Designing a minibinder against a Rhizobium Hpt domain-containing protein

A lone tryptophan sat at one end of the binding site on the target, an Hpt domain-containing protein from Rhizobium. Beyond it ran a helical surface rich in leucine and isoleucine, bordered by charged residues. All structures and binding outcomes described here were computed predictions, and none was measured in the laboratory.

Target sequence: MDRTRRASISVCSPGLSFPERQIALRQIVDELQELCDGAPDPRPILLRLLHTIRASIISIAGADNDCWEDIIRELFQLRATMVRLRTEADIICH

Starting binder sequence: MEKKYLIILIIFKVALKVLIRIFKRFNKPAFKKMIEELEKDLEEVEKEIKELEEEIKKKEKKQ

A model of the two together, with the target as the first chain:
């Protein structure tokens, strides 16, 4: 963050991270989709959850926010947590 | 196989909690309905997790 005192109105804009927004959001949806695909007997609740989450992510991806940098960081951390938990599940179940 | 399904539900639970927190950070009236649906989904997942945990405990008691 290279800020100066001559900050413009858009100084807090996360605009330089737009491609990263799409990547972070897509990775969450893709991970959840893979979990559903790998479930031995996917109950309707998982499929409904995935549908709702996918729709929600589409809505939020186009929204303006002051703190997209922080949000992207949280999404990457969430994906890392999901991958870790999935890996542990594969070890336990195999 | 029930243990694998339980972990999958836990992963969905964690994802829902984080997403709800993120959506609330936007603080937009347009997102209110969406947040309410996600919160309802979270309640359902938590209920499913409790039920599955109880089922697993019953099976462990069978020797």
């Amino acid at each position: 963050m290279d800020r100066t005192r001559r900050a413009s109105i858009s100084v807090c804009s996360p605009g330089l991270s737009f491609p990263e927004r799409q990547i972070a959001l897509r990775q969450i949806v893709d991970e959840l989709q893979e979990l559903c695909d790998g479930a031995p007997d996917p109950r309707p609740i998982l499929l409904r959850l995935l549908h709702t989450i996918r729709a929600s992510i589409i809505s939020i991806a186009g929204a303006d926010n002051d703190c997209w940098e922080d949000i992207i960081r949280e999404l990457f951390q969430l994906r890392a947590t999901m991958v870790r938990l999935r890996t542990e599940a594969d070890i336990i179940c195999h | 196989m029930e243990k694998k399904y339980l972990i999958i539900l836990i992963i969905f639970k964690v994802a829902l909690k984080v997403l709800i927190r993120i959506f609330k950070r936007f603080n937009k009236p347009a997102f209110k309905k969406m947040i309410e649906e996600l919160e309802k989904d979270l309640e359902e997942v938590e209920k499913e997790i409790k039920e599955l945990e109880e089922e697993i405990k019953k099976k462990e008691k069978k020797q």

The binder had 63 residues and met the target with two helices. Its first helix laid I8, I11, F12, A15, L19, I22 and F26 along the nonpolar surface, while its R21 and R25 formed salt bridges with target E74. Each step changed the parent sequence, meaning the best design so far, and all changes were in the binder.

1. The consequence of L to W at position 19 and F to S at position 31 was roughly preserved predicted binding. Binder L19 had rested on target I53. The larger tryptophan also reached target L25, I28, I60 and L75 and hydrogen-bonded to S56, while the serine gave up the contacts of binder F31 with target I60 and A63. A gain and a loss may have cancelled, and neither change was kept.

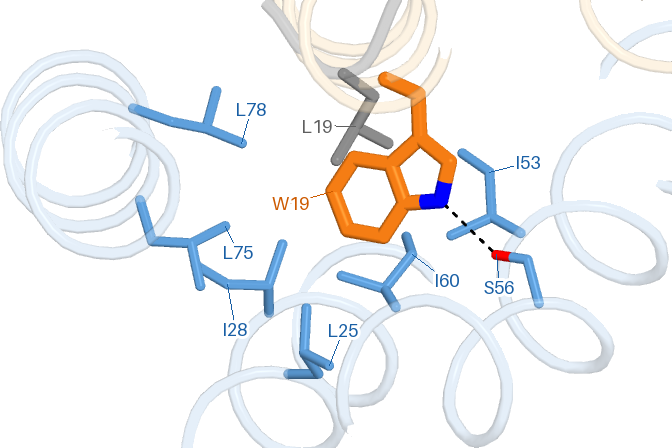
L to W at position 19, with the old side chain gray, the new one orange, and target residues including I53, S56 and I60 blue. Throughout, dashed lines are the polar contacts of just the one model drawn; only those that persist from model to model count as bonds in the text.

2. Engineered into the parent sequence, F to M at position 12, L to Y at position 19 and F to R at position 26 greatly loosened predicted binding. Binder F12 had nestled among target L32, L35, C36, L46, L49 and I53, and binder F26 against a patch including target I60, W68 and I71. The variant could not be placed reliably, so its contacts were unknown. Losing both phenyl rings plausibly hurt, and the set was discarded.

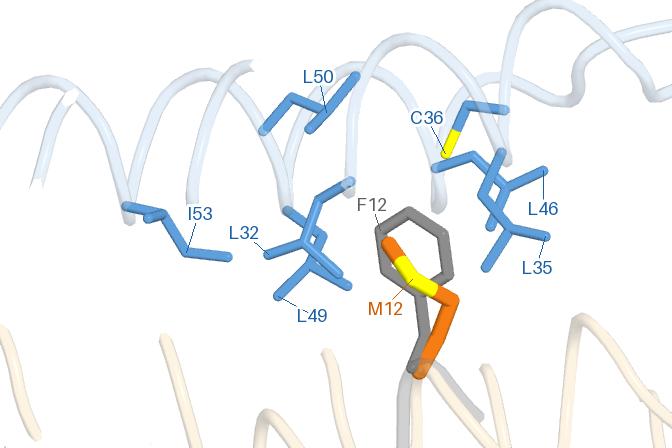
F to M at position 12, with target L32, L46, L49 and I53.

3. As a result of K to T at position 4, A to L at position 15 and L to E at position 16, predicted affinity was lost. Position 4 traded target C93 for P40, and the new leucine added target I53 to the alanine's partners, target L32 and L78. Binder E16 still lay against target I53, putting a charge on a nonpolar surface. That was a likely cost, though not isolated, and the parent sequence stayed.

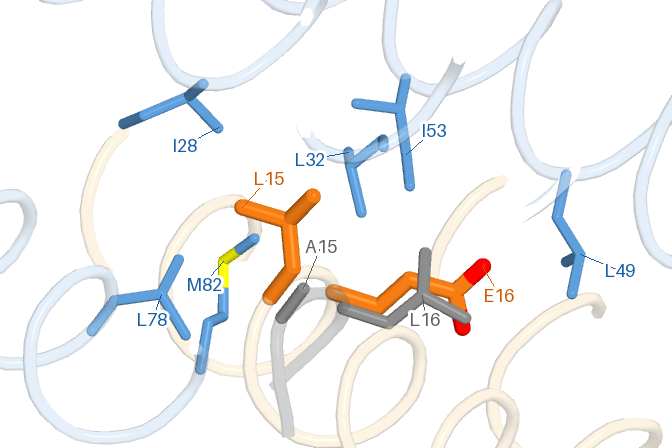
A to L at position 15 and L to E at position 16, with target L32, I53 and L78.

4. Changing F to G at position 23 and R to I at position 25 left modelled binding about the same. Glycine lost the ring's contacts with target S56 and I60, and isoleucine exchanged the salt bridge to target E74 for contact with target C67. Neither original side chain appeared essential, but the pair was not adopted.

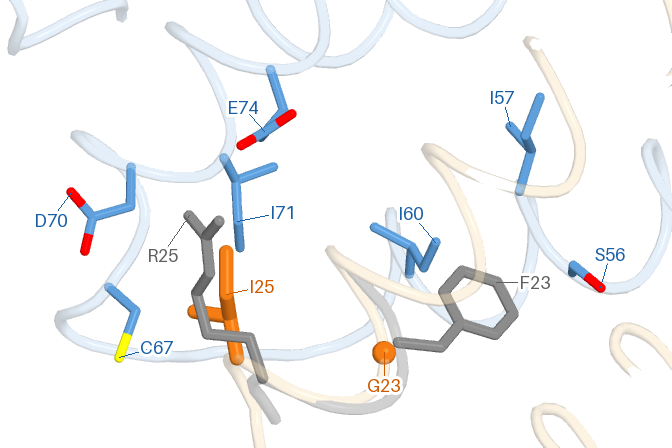
R to I at position 25 and F to G at position 23, with target S56, I60, C67 and E74.

5. Built into the parent sequence, K to R at position 4, R to G at position 25 and E to R at position 48 roughly preserved expected binding. Position 4 stayed against target C93. The salt bridges from position 25 to target E74 and from position 48 to target R43 disappeared, and binder R48 sat near that like charge. These charge pairs seemed to matter little, and nothing was carried forward.

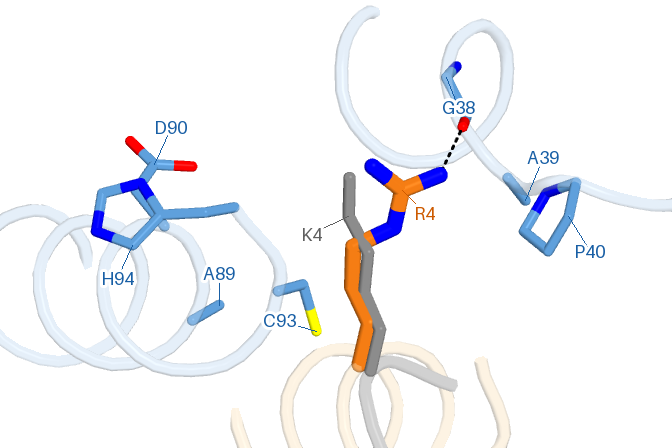
K to R at position 4, with target P40, D90 and C93.

6. As a result of F to M at position 26 and E to Q at position 37, predicted affinity was gained. The methionine kept target N65 and I71, added C67, and let go of I60, A63 and W68. Binder Q37 grazed target T52, where the glutamate had had no lasting partner. A flexible side chain may have suited the target's loop, or removing a charge may have helped, but the contacts did not settle it. Both changes entered the parent sequence.

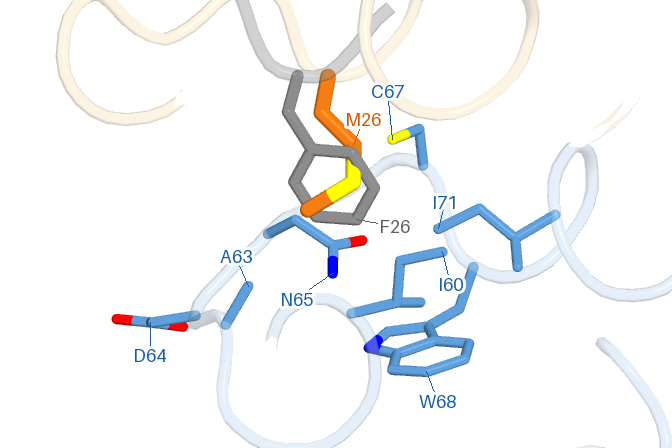
F to M at position 26, with target N65, C67, W68 and I71.

7. The consequence of M to S at position 1 and A to V at position 15 was stronger predicted binding. Position 1 made only glancing contact, with target P40 before and I92 and C93 afterward. Binder A15 had touched target L78 alone in this parent, whereas valine also reached target I28, L32, I53 and M82. Filling that nonpolar hollow may have contributed, although the changes were not separated. Both were kept.

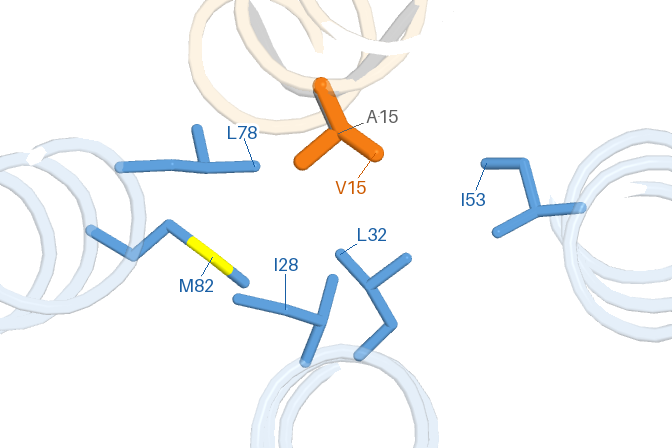
A to V at position 15, with target I28, L32, I53, L78 and M82.

8. Introduced into the parent sequence, V to A at position 15 and F to M at position 23 left computed binding much as it was. Alanine fell back to target L78, and methionine held target I60 while losing S56 and S59. Either the methionine offset the smaller side chain, or valine mattered less than its contacts suggested. The parent sequence was retained.

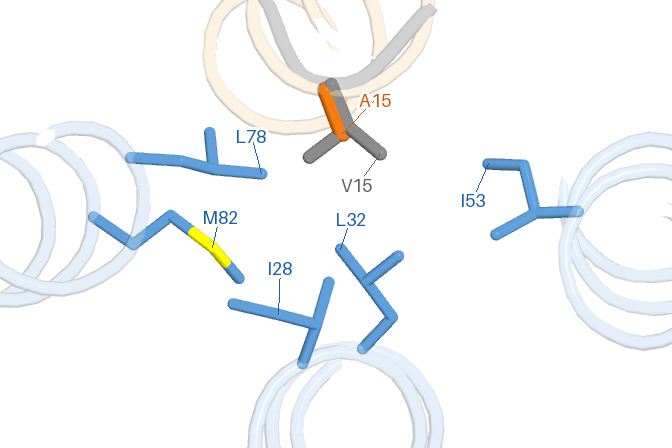
V to A at position 15, with target I28, L32, I53, L78 and M82.

9. With Y to G at position 5 and K to N at position 28, predicted affinity was neither clearly gained nor lost. The tyrosine had leaned on target R43 and L46, and the lysine, in the binder's loop, had hydrogen-bonded to the backbone of target D64. Neither replacement found a steady partner, though binder L9 now met target R43 and perhaps compensated. The changes were dropped.

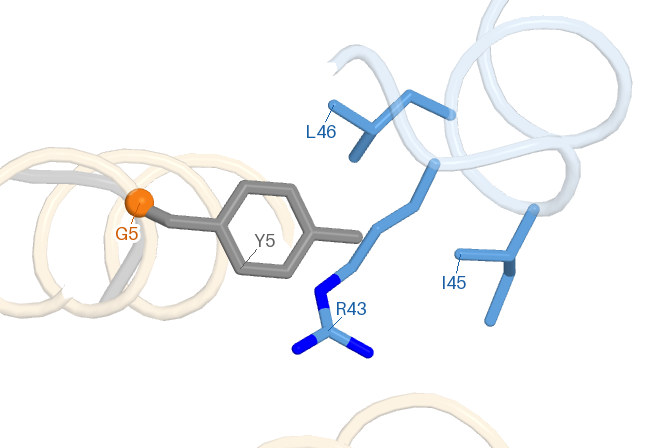
Y to G at position 5, with target R43, I45 and L46.

10. Changing I to F at position 8, I to E at position 11 and R to Y at position 25 weakened modelled binding. Position 8 left target L35 and L46 for A39 and P40. Binder E11 formed a salt bridge with target R86 but lost target L35 and M82, and binder Y25 lacked the bridge to target E74. The new charge pair probably could not repay the lost nonpolar packing, and the set was rejected.

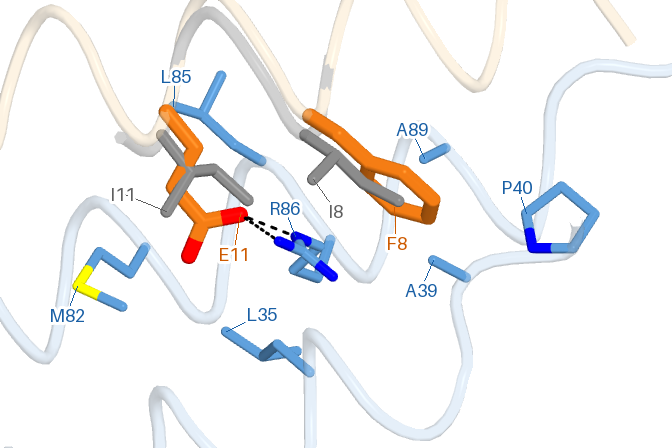
I to E at position 11 and I to F at position 8, with target L35, P40, M82 and R86.

11. Placed in the parent sequence, F to V at position 23 and M to Y at position 26 roughly preserved predicted binding. Valine lost target S56 and S59 and only brushed I60. Tyrosine kept the methionine's partners, added target D64 and hydrogen-bonded to the backbone of target I60. The effects may have balanced, and neither change was retained.

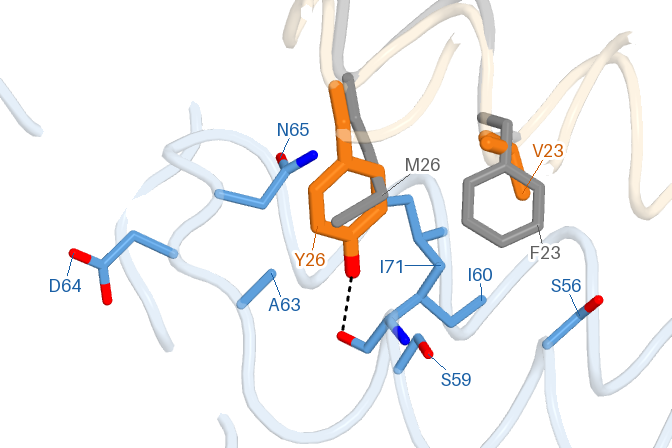
M to Y at position 26 and F to V at position 23, with target I60, D64, N65 and I71.

12. As a result of I to Y at position 8, F to M at position 23 and E to A at position 48, expected affinity rose. Unlike the phenylalanine of step 10, tyrosine kept target L35 and L46, and it added target A89. Binder M23 retained only target I60, and binder A48 drew back from target I45. Since M23 had brought no net gain in step 8, the tyrosine's broader packing was a plausible but unproven contributor. All three changes were carried forward.

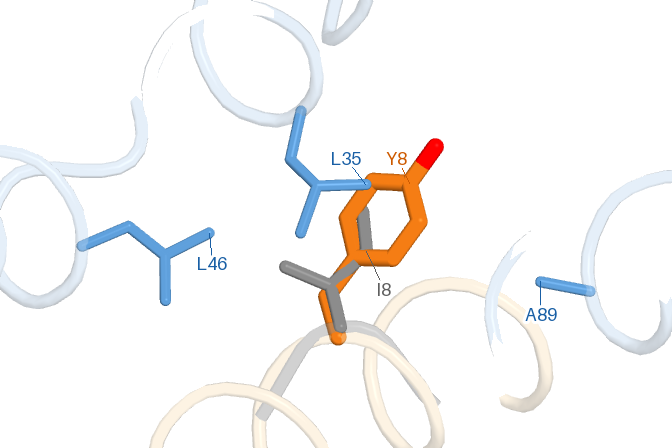
I to Y at position 8, with target L35, L46 and A89.

13. The consequence of V to L at position 14 and K to E at position 58 was essentially unchanged predicted binding. Valine had skimmed target L78, and leucine merely skimmed both target L78 and T81. Position 58 had no stable contact with either charge. Both positions seemed peripheral, and the parent sequence stood.

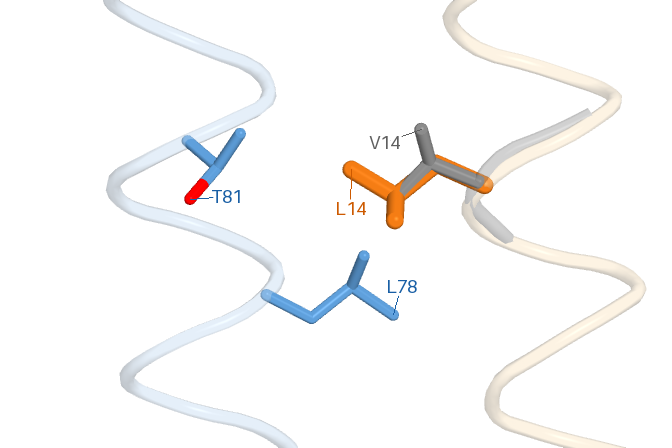
V to L at position 14, with target L78 and T81.

14. Engineered into the parent sequence, Y to L at position 5 and F to M at position 12 loosened computed binding. Leucine preserved the contacts with target R43 and L46, but methionine no longer reached target L50 and I53. Position 5 had tolerated glycine, and both variants containing M12 had fared worse, so the leucine-lined pocket probably preferred the broad phenyl ring. The pair was discarded.

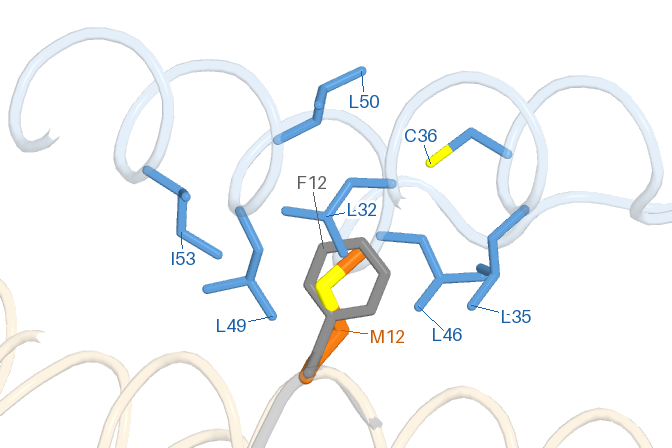
F to M at position 12, with target L32, L46, L49, L50 and I53.

15. After R to K at position 25, V to A at position 45 and A to V at position 48, predicted affinity was about level. Lysine maintained the salt bridge with target E74. Binder A45 largely withdrew from target L49, while binder V48 settled against target I45, perhaps an even trade of nonpolar contact. None was adopted.

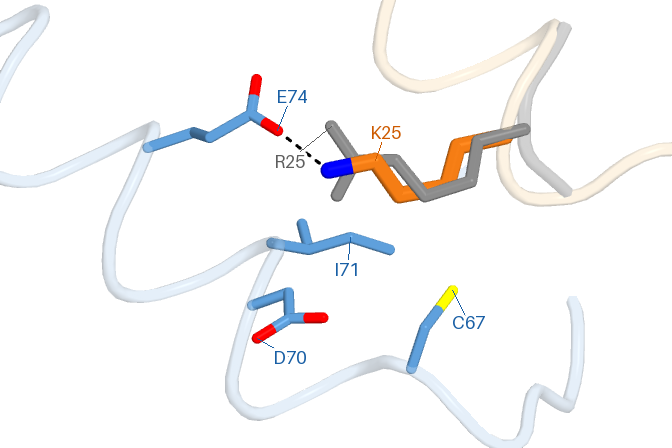
R to K at position 25, with target D70, I71 and E74.

16. Changing V to L at position 14 and M to D at position 34 largely preserved modelled binding. Leucine now rested on target L78 and T81. Aspartate replaced the methionine's contacts with target A55, S56 and S59 by a hydrogen bond to S59, suggesting that this serine-rich patch accepted a polar partner. The parent sequence stayed.

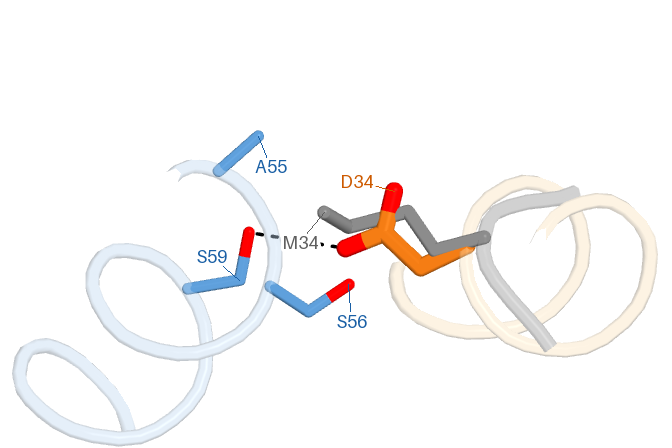
M to D at position 34, with target A55, S56 and S59.

The best design came from step 12 and included the changes of steps 6 and 7. It was predicted to bind far better than the start, and its interface was modelled with confidence.

Final binder sequence: SEKKYLIYLIIFKVVLKVLIRIMKRMNKPAFKKMIEQLEKDLEEVEKAIKELEEEIKKKEKKQ

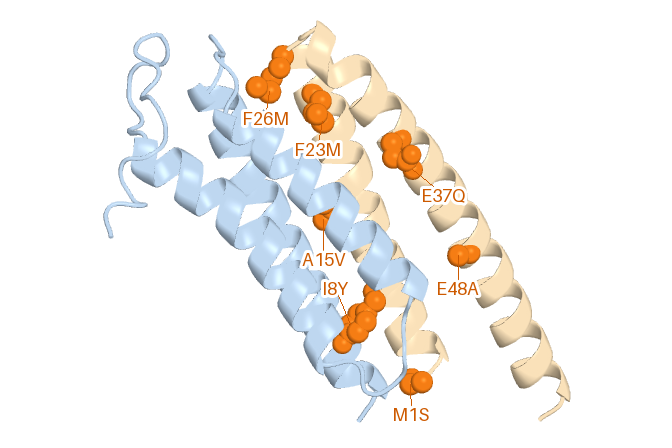
The final complex, with the target pale blue, the binder pale orange, and side chains differing from the start as orange spheres.

The predictions favored a continuous nonpolar face on the binder's first helix. At its center were a phenyl ring at position 12, among target L32, L46, L49, L50 and I53, and an aliphatic side chain at position 11, against target L35, M82 and L85. The improved designs added tyrosine at position 8, valine at 15 and flexible methionines at 23 and 26, though each arrived with other changes. Binder L16, V18, L19 and I22 completed the face, and binder R21 and R25 paired with target E74, although R25 appeared dispensable.

The predictions disfavored combinations that put glutamate at position 11 or 16 or removed the ring at 12, most of all the one that also placed tyrosine at 19 and arginine at 26. They were more forgiving at position 23 and along the second helix, suggesting that nonpolar packing in the middle of the site deserved priority over charge pairs at its edges.